# Mutating a minibinder against Hyoscyamus muticus glutathione S-transferase

A loop methionine near the N-terminus of glutathione S-transferase from Hyoscyamus muticus offers a binder a flexible, nonpolar side chain, in a site that mixes hydrophobic and polar groups. Here, a 72-residue helical minibinder was mutated against that site.

Target sequence: MGMKLHGPAMSPAVMRVIATLKEKDLDFELVPVNMQAGDHKKEPFITLNPFGQVPAFEDGDLKLFESRAITQYIAHTYADKGNQLLANDPKKMAIMSVWMEVESQKFDPVASKLTFEIVIKPMLGMVTDDAAVAENEEKLGKVLDVYESRLKDSKYLGGDSFTLADLHHAPAMNYLMGTKVKSLFDSRPHVSAWCADILARPAWSKAIEYKQ

Starting binder: MEEFEKFVKDSANLTDAQLAFNMLMLAGSEPLEDLVSAFENPDLDEEEMEEEVDKLLQYALKVAEDIFVDSR

Folding the sequences together gives this model.
Amino acid sequence: MGMKLHGPAMSPAVMRVIATLKEKDLDFELVPVNMQAGDHKKEPFITLNPFGQVPAFEDGDLKLFESRAITQYIAHTYADKGNQLLANDPKKMAIMSVWMEVESQKFDPVASKLTFEIVIKPMLGMVTDDAAVAENEEKLGKVLDVYESRLKDSKYLGGDSFTLADLHHAPAMNYLMGTKVKSLFDSRPHVSAWCADILARPAWSKAIEYKQ
Amino acid sequence: MEEFEKFVKDSANLTDAQLAFNMLMLAGSEPLEDLVSAFENPDLDEEEMEEEVDKLLQYALKVAEDIFVDSR
């Protein structure tokens, strides 16, 4: 067994990689990183990721960071294992790449801010910033309007099949479904069905067991 | 600064034990030992204690951001 994933399972970016590994039915070692002690900001961790962010990933001698690059490496290198996560020709791959960029550049920033304000701050005994929530709910609504229109014409964001473009949303959506933000998804029928489809996948159920 | 002021406002109804527990769960053992040492110092006034609580809170926020927001 040569694959190691470094970081805490509760991190959305770490979960993104775990979910990909489970979709591919691949064994790996989850290596703890004591983020409370700042281990991600110092050696040896920074030899794996010089930006001091989780996750970091190893496959034998190969060392990677950036969860969305790690998932693409896994999906490409182990294409013959488990479930398909990539499109099957260059034009469909280009479309998939568009929606992966949309996830990272448009969806994730607003989704992560909402998760922090609504889920994380209360866990720390802090009060949610209602103005920030309202602002980011509005922004997320605009992103989801684009998704709703796309999903009327496409079963998944990248096309007819589930791909990394869909999978990359799962950690953030899992956190948000436990909050009032769920209504933004529920009010958009194709987005709602798409979100439910992703979070109902057996691989996702296996991935979230790591958070225990 | 603004996050600290919100924390103080939000914590108005928490017991010291609840506050310490929340901060321990996020900050880990070393910052907790510093806080315990501060609570046991009879020469600390309320302002000095508030500064120690703020330091722990800011550290906890940084760790939470690294896990949930700044992970890549």

All structures and outcomes described here were predicted by a model, and none was measured. Each round changed the best binder so far, called the reference, and was compared with it.

## Round 1: Asp66→Glu

Binder Asp66, in helix 4, lay against target His40 and hydrogen-bonded to it. Lengthening it to glutamate was predicted to be neutral, and the reference stayed. Glutamate kept those contacts and reached target Lys41 for a salt bridge, whose benefit may have been offset by the cost of desolvating the charges.

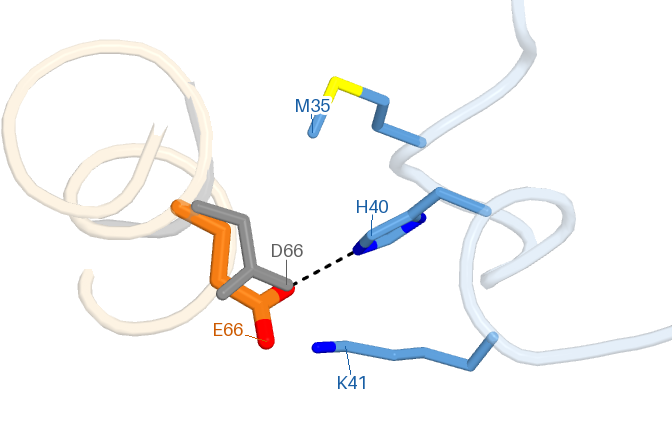
Asp66→Glu, with the old side chain gray, the new one orange, and target Met35, His40 and Lys41 blue. Dashes in these pictures mark polar contacts in a single prediction; the discussion ignores those that don't recur across predictions.

## Round 2: Val36→Ala/Glu46→Lys/Asp66→Glu/Asp70→Gly

Binder Val36 and Glu46 had no lasting target contacts, Asp66 touched target His40, and Asp70, in the tail, hydrogen-bonded through its backbone to target Gln53. Computed binding went up sharply, and all four mutations entered the reference.

Both hydrogen bonds survived, and the salt bridge to target Lys41 formed again. The pose shifted, bringing binder Gln18 against target Pro122, Leu124 and Gly125. Glycine may have let the tail settle more comfortably, but no single mutation can take the credit.

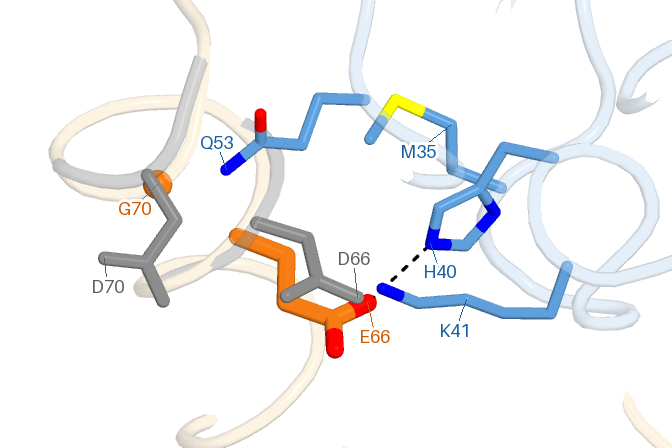
Asp66→Glu/Asp70→Gly with target Met35, His40, Lys41 and Gln53.

## Round 3: Phe68→Glu

Binder Phe68, in helix 4, nestled among target Met10, Ile120 and Tyr175. Glutamate was predicted to impair binding severely and was rejected. The complex could no longer be modelled reliably, probably because a charge suited this hydrophobic pocket poorly.

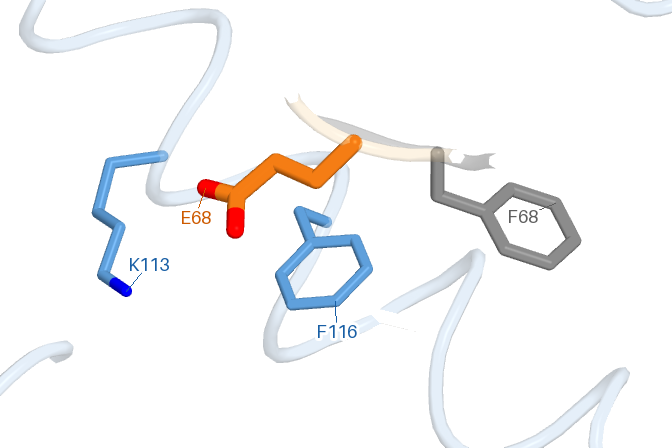
Phe68→Glu, with the old binder overlaid on the new pose, near target Lys113 and Phe116.

## Round 4: Ala20→Asp

Binder Ala20, in helix 2, made no persistent contact with the target. The aspartate variant outperformed the reference in silico and replaced it. Aspartate found no steady partner either, so the contacts do not explain the gain.

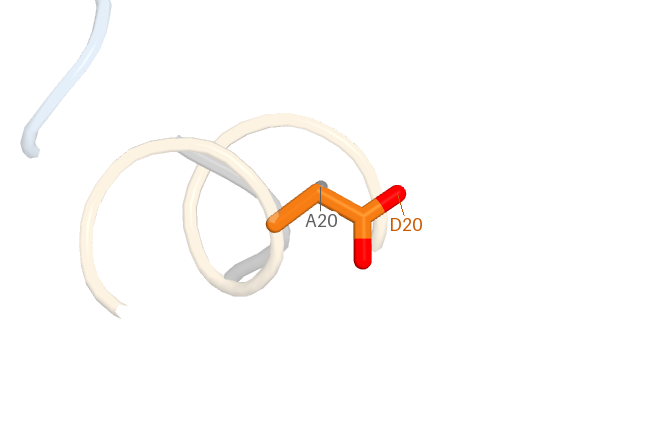
Ala20→Asp, with no target residue close enough to draw.

## Round 5: Gln18→Tyr

From helix 2, binder Gln18 hydrogen-bonded to the backbone of target Pro122 and rested on target Leu124 and Gly125. Tyrosine was predicted to weaken binding greatly and was discarded. Its ring lay on target Pro122 and Met123 without the hydrogen bond, and binder Asn22 lost its hold on target Leu124. A slender amide apparently fitted this stretch of backbone better.

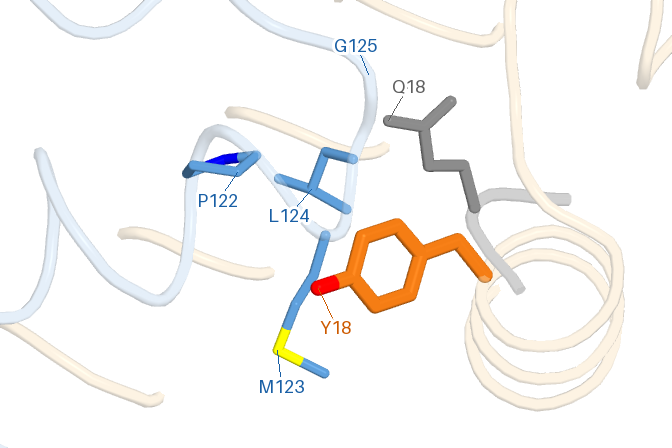
Gln18→Tyr beside target Pro122, Met123, Leu124 and Gly125.

## Round 6: Phe21→Met/Asn22→Ala/Ala27→Ile/Val63→Ile

Binder Phe21 covered target Met123 and Leu124, and binder Asn22 hydrogen-bonded to the latter's backbone. Binder Ala27 grazed target Asn34 and Gln36, and binder Val63 leaned on that same glutamine. The combination underperformed in silico and was dropped.

Three replacements kept similar contacts, but Ala22 lost the hydrogen bond, and the salt bridge to target Lys41 also disappeared. These losses may have contributed, though this round could not separate the mutations.

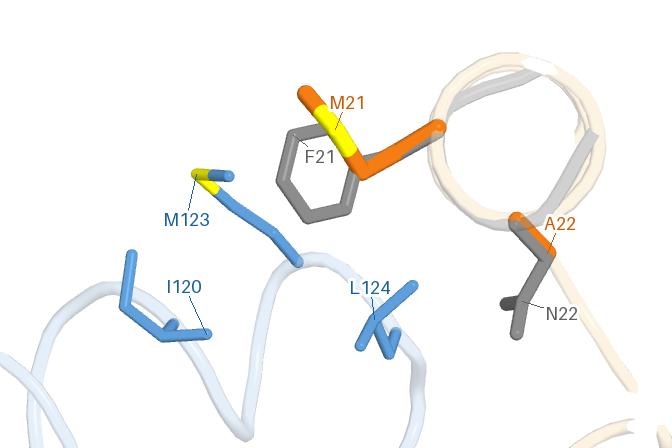
Phe21→Met/Asn22→Ala with target Ile120, Met123 and Leu124.

## Round 7: Glu5→Lys

Binder Glu5 sat in helix 1, away from the interface. Reversing its charge left computed binding about level, and the reference stood. Lysine was likewise out of contact, which probably explains the indifference.

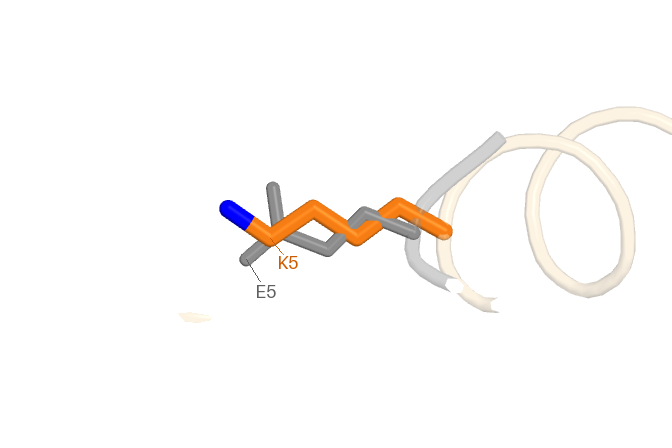
Glu5→Lys, with no target residue within drawing range.

## Round 8: Ala64→Tyr

Binder Ala64, in helix 4, only brushed target Phe116, Ile120 and Leu124. Tyrosine was predicted to be strongly deleterious and was not kept. The ring pressed on target Met10, Ile120 and Leu124, while the binder's backbone hydrogen bonds to target Gln36 rearranged. This suggests crowding: new contacts need not mean a better fit.

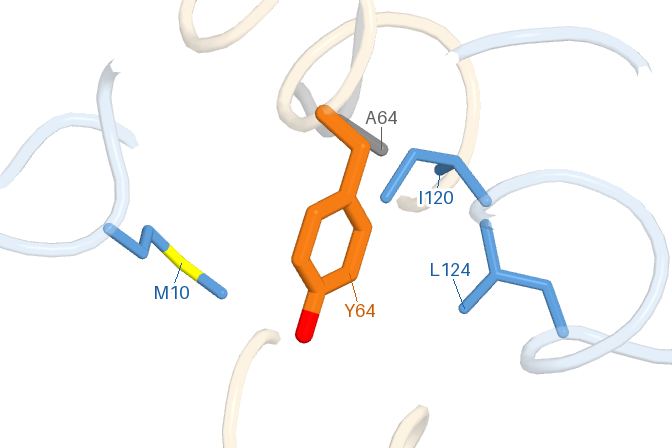
Ala64→Tyr among target Met10, Ile120 and Leu124.

## Round 9: Asn22→His/Leu35→Phe/Ile67→Met/Ser71→Ala

Binder Asn22 engaged target Leu124, while binder Leu35 had no steady partner. Binder Ile67 sat against target Met10, Ser11 and Met35, and binder Ser71 hydrogen-bonded to target Ser11 and touched target Val54. Together, the mutations were predicted to be neutral, and none was carried forward.

Histidine preserved the backbone hydrogen bond to target Leu124, and methionine also reached target Pro8. The serine's hydrogen bond and the salt bridge to target Lys41 were lost, so small gains and losses may have cancelled.

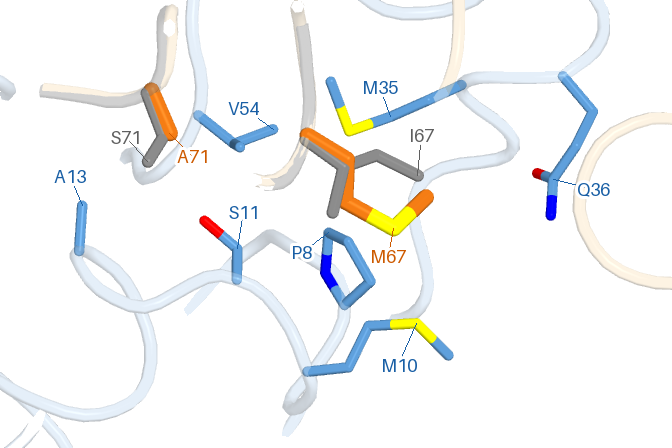
Ile67→Met/Ser71→Ala with target Pro8, Met10, Ser11, Met35 and Val54.

## Round 10: Ala64→Ile

Isoleucine replaced binder Ala64, which had skimmed target Phe116, Ile120 and Leu124. Computed binding went down, and alanine stayed. The branched side chain met target Met10 and Ile120. With isoleucine costly and tyrosine more so, space here appeared limited.

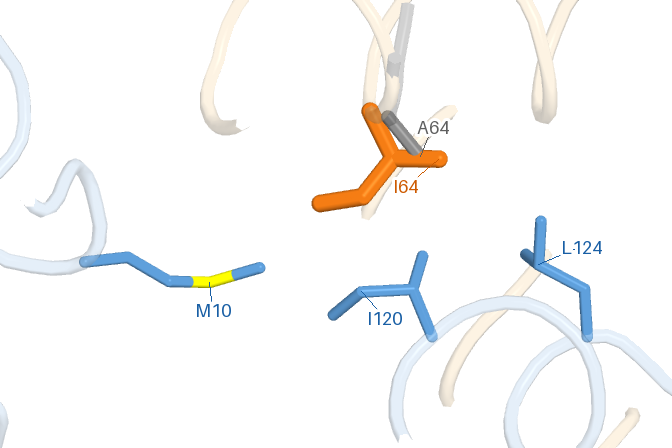
Ala64→Ile near target Met10, Ile120 and Leu124.

## Round 11: Arg72→Ile

The binder's terminal Arg72 lay along target Gln53, formed a salt bridge with target Glu66, and made backbone hydrogen bonds to target Val54 and Ser67. Isoleucine performed about as well in silico and was not adopted. The salt bridge vanished but the backbone bonds held, suggesting that they mattered more than the charge.

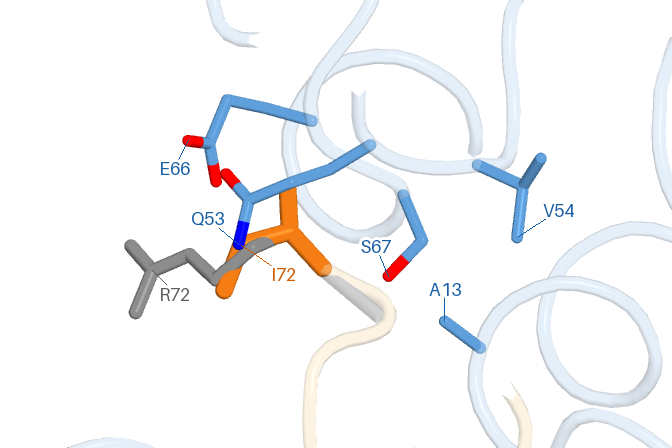
Arg72→Ile with target Gln53, Val54, Glu66 and Ser67.

## Round 12: Phe21→Met

Binder Phe21, resting on target Met123 and Leu124, was now mutated alone. Methionine was predicted to weaken binding and was rejected. It touched the same residues, but binder Leu61 lost contact with target Leu124. The phenyl ring's shape may have supported the surrounding packing.

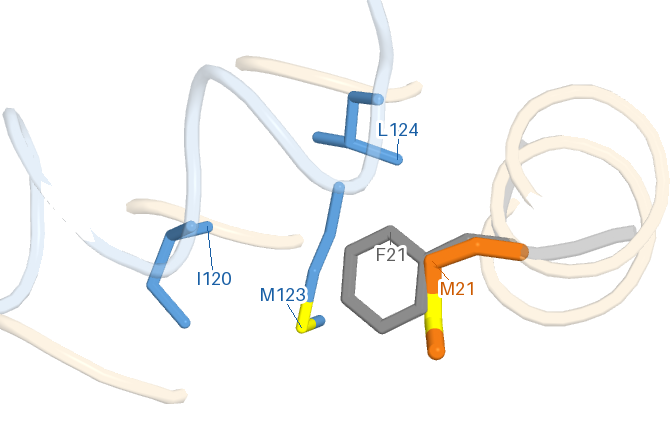
Phe21→Met beside target Ile120, Met123 and Leu124.

## Round 13: Tyr59→Phe

Binder Tyr59, in helix 4, hydrogen-bonded to the backbone of target Gln36. Removing its hydroxyl was predicted to be neutral, leaving the reference unchanged. Phenylalanine made only glancing contact there, so the bond seemed dispensable.

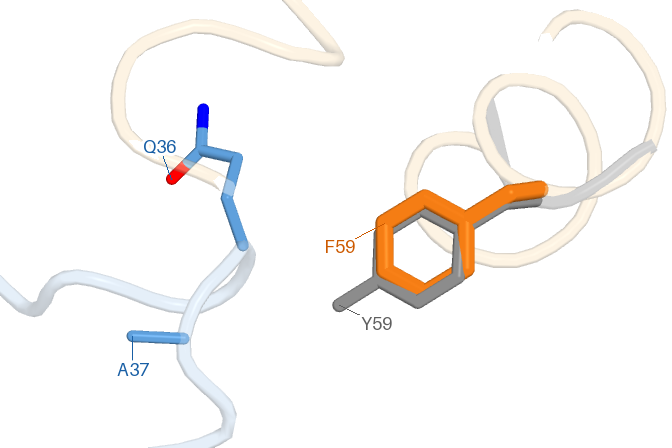
Tyr59→Phe near target Gln36 and Ala37.

## Round 14: Arg72→Asn

Asparagine replaced binder Arg72, which had contacted target Gln53, Val54, Glu66 and Ser67. Computed binding scarcely moved, and arginine remained. Asparagine gave up the salt bridge, hydrogen-bonded to target Gln53 and kept the backbone bonds, again pointing to the main chain as the anchor.

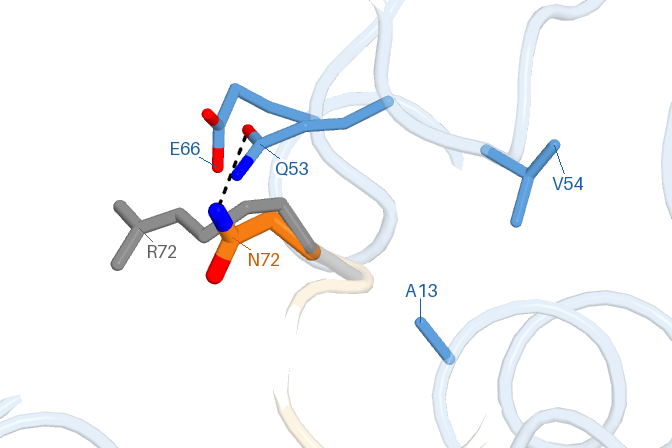
Arg72→Asn with target Ala13, Gln53, Val54 and Glu66.

## Round 15: Phe21→Tyr

This mutation added a hydroxyl to binder Phe21, the ring over target Met123 and Leu124. The variant underperformed in silico and was set aside. Like methionine, tyrosine kept both partners while binder Leu61 parted from target Leu124. The position apparently depended on a precise fit, which aromaticity alone did not supply.

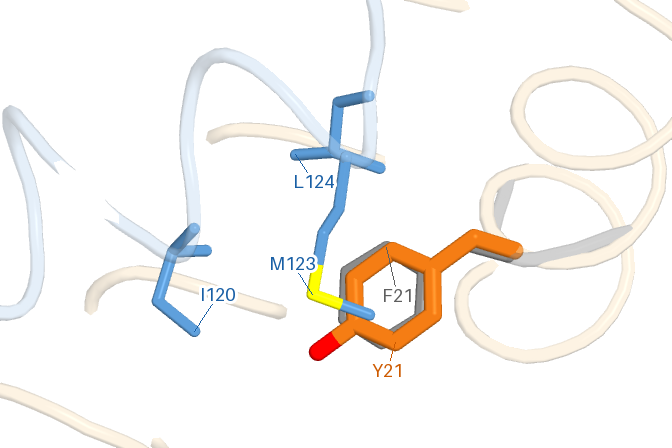
Phe21→Tyr beside target Ile120, Met123 and Leu124.

## Round 16: Phe21→Met/Asn22→His/Met25→Phe/Tyr59→Lys

Binder Phe21 touched target Met123 and Leu124, while binder Asn22, Met25 and Tyr59 contacted target Leu124, Met10 and Gln36, respectively. Computed binding went down steeply, and the reference was retained.

His22 and Lys59 preserved the binder's hydrogen bonds. Its new Phe25 reached target Leu124 as well as Met10, while binder Met21 and Leu61 lost that leucine. Phe21→Met had been unfavorable alone and probably contributed, but the larger drop cannot be assigned to one mutation.

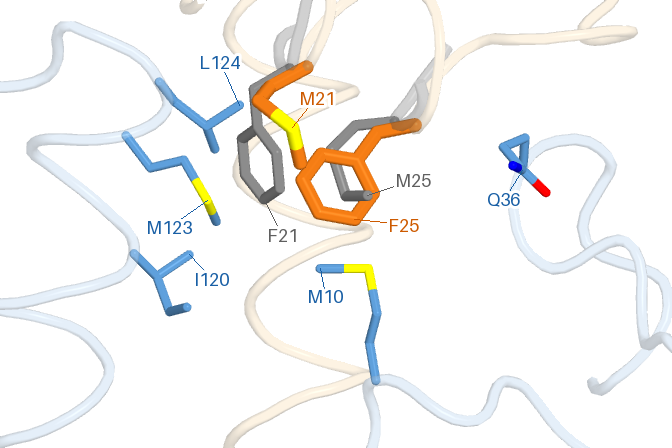
Phe21→Met/Met25→Phe with target Met10, Gln36, Ile120, Met123 and Leu124.

## Round 17: Pro42→Gly

Binder Pro42 occupied a loop with no stable target contact. Glycine was predicted to be slightly beneficial and joined the reference. It also stayed out of contact, leaving the small gain unexplained by the interface.

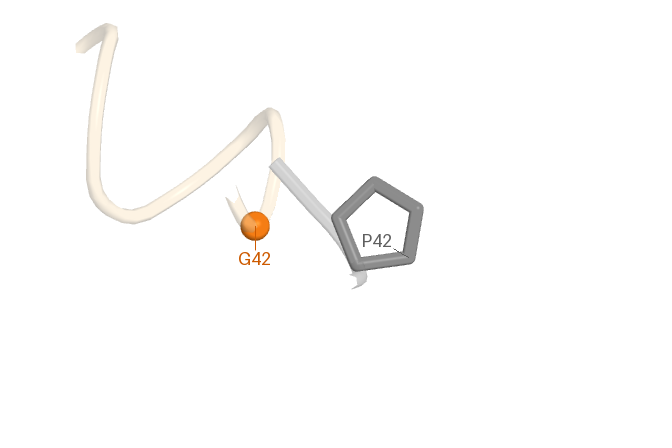
Pro42→Gly, with no target residue near enough to show.

## The resulting design and what this target wants

The best design carried Ala20→Asp/Val36→Ala/Pro42→Gly/Glu46→Lys/Asp66→Glu/Asp70→Gly. It far outperformed the starting binder in silico, and its interface was predicted with confidence.

Final binder: MEEFEKFVKDSANLTDAQLDFNMLMLAGSEPLEDLASAFENGDLDKEEMEEEVDKLLQYALKVAEEIFVGSR

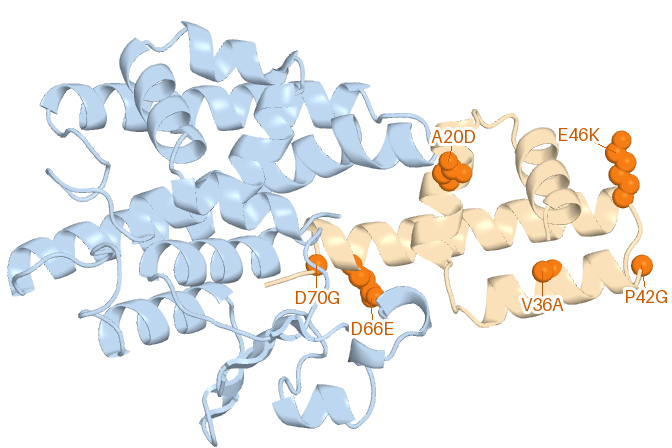
The final complex, with the target pale blue, the binder pale orange, and side chains that differ from the start as orange spheres.

The predictions favor a hydrophobic center, with binder Phe68 against target Met10, Ile120 and Tyr175, a nonpolar neighbor at position 67, and a small alanine at 64. In binder helix 2, they favor phenylalanine at 21 and side chains that can hydrogen-bond to the target backbone at Pro122 and Leu124: glutamine at 18, and asparagine or possibly histidine at 22.

The binder's tail appeared to hold target Val54 and Ser67 through its backbone, leaving latitude in side chain 72. Binder Glu66 and Gly70 were favored only as part of a combination, and positions 20 and 42 show that residues outside the interface deserve testing too. The predictions argue against an acidic residue at binder position 68, bulk at 64, tyrosine at 18, and even conservative replacements for Phe21.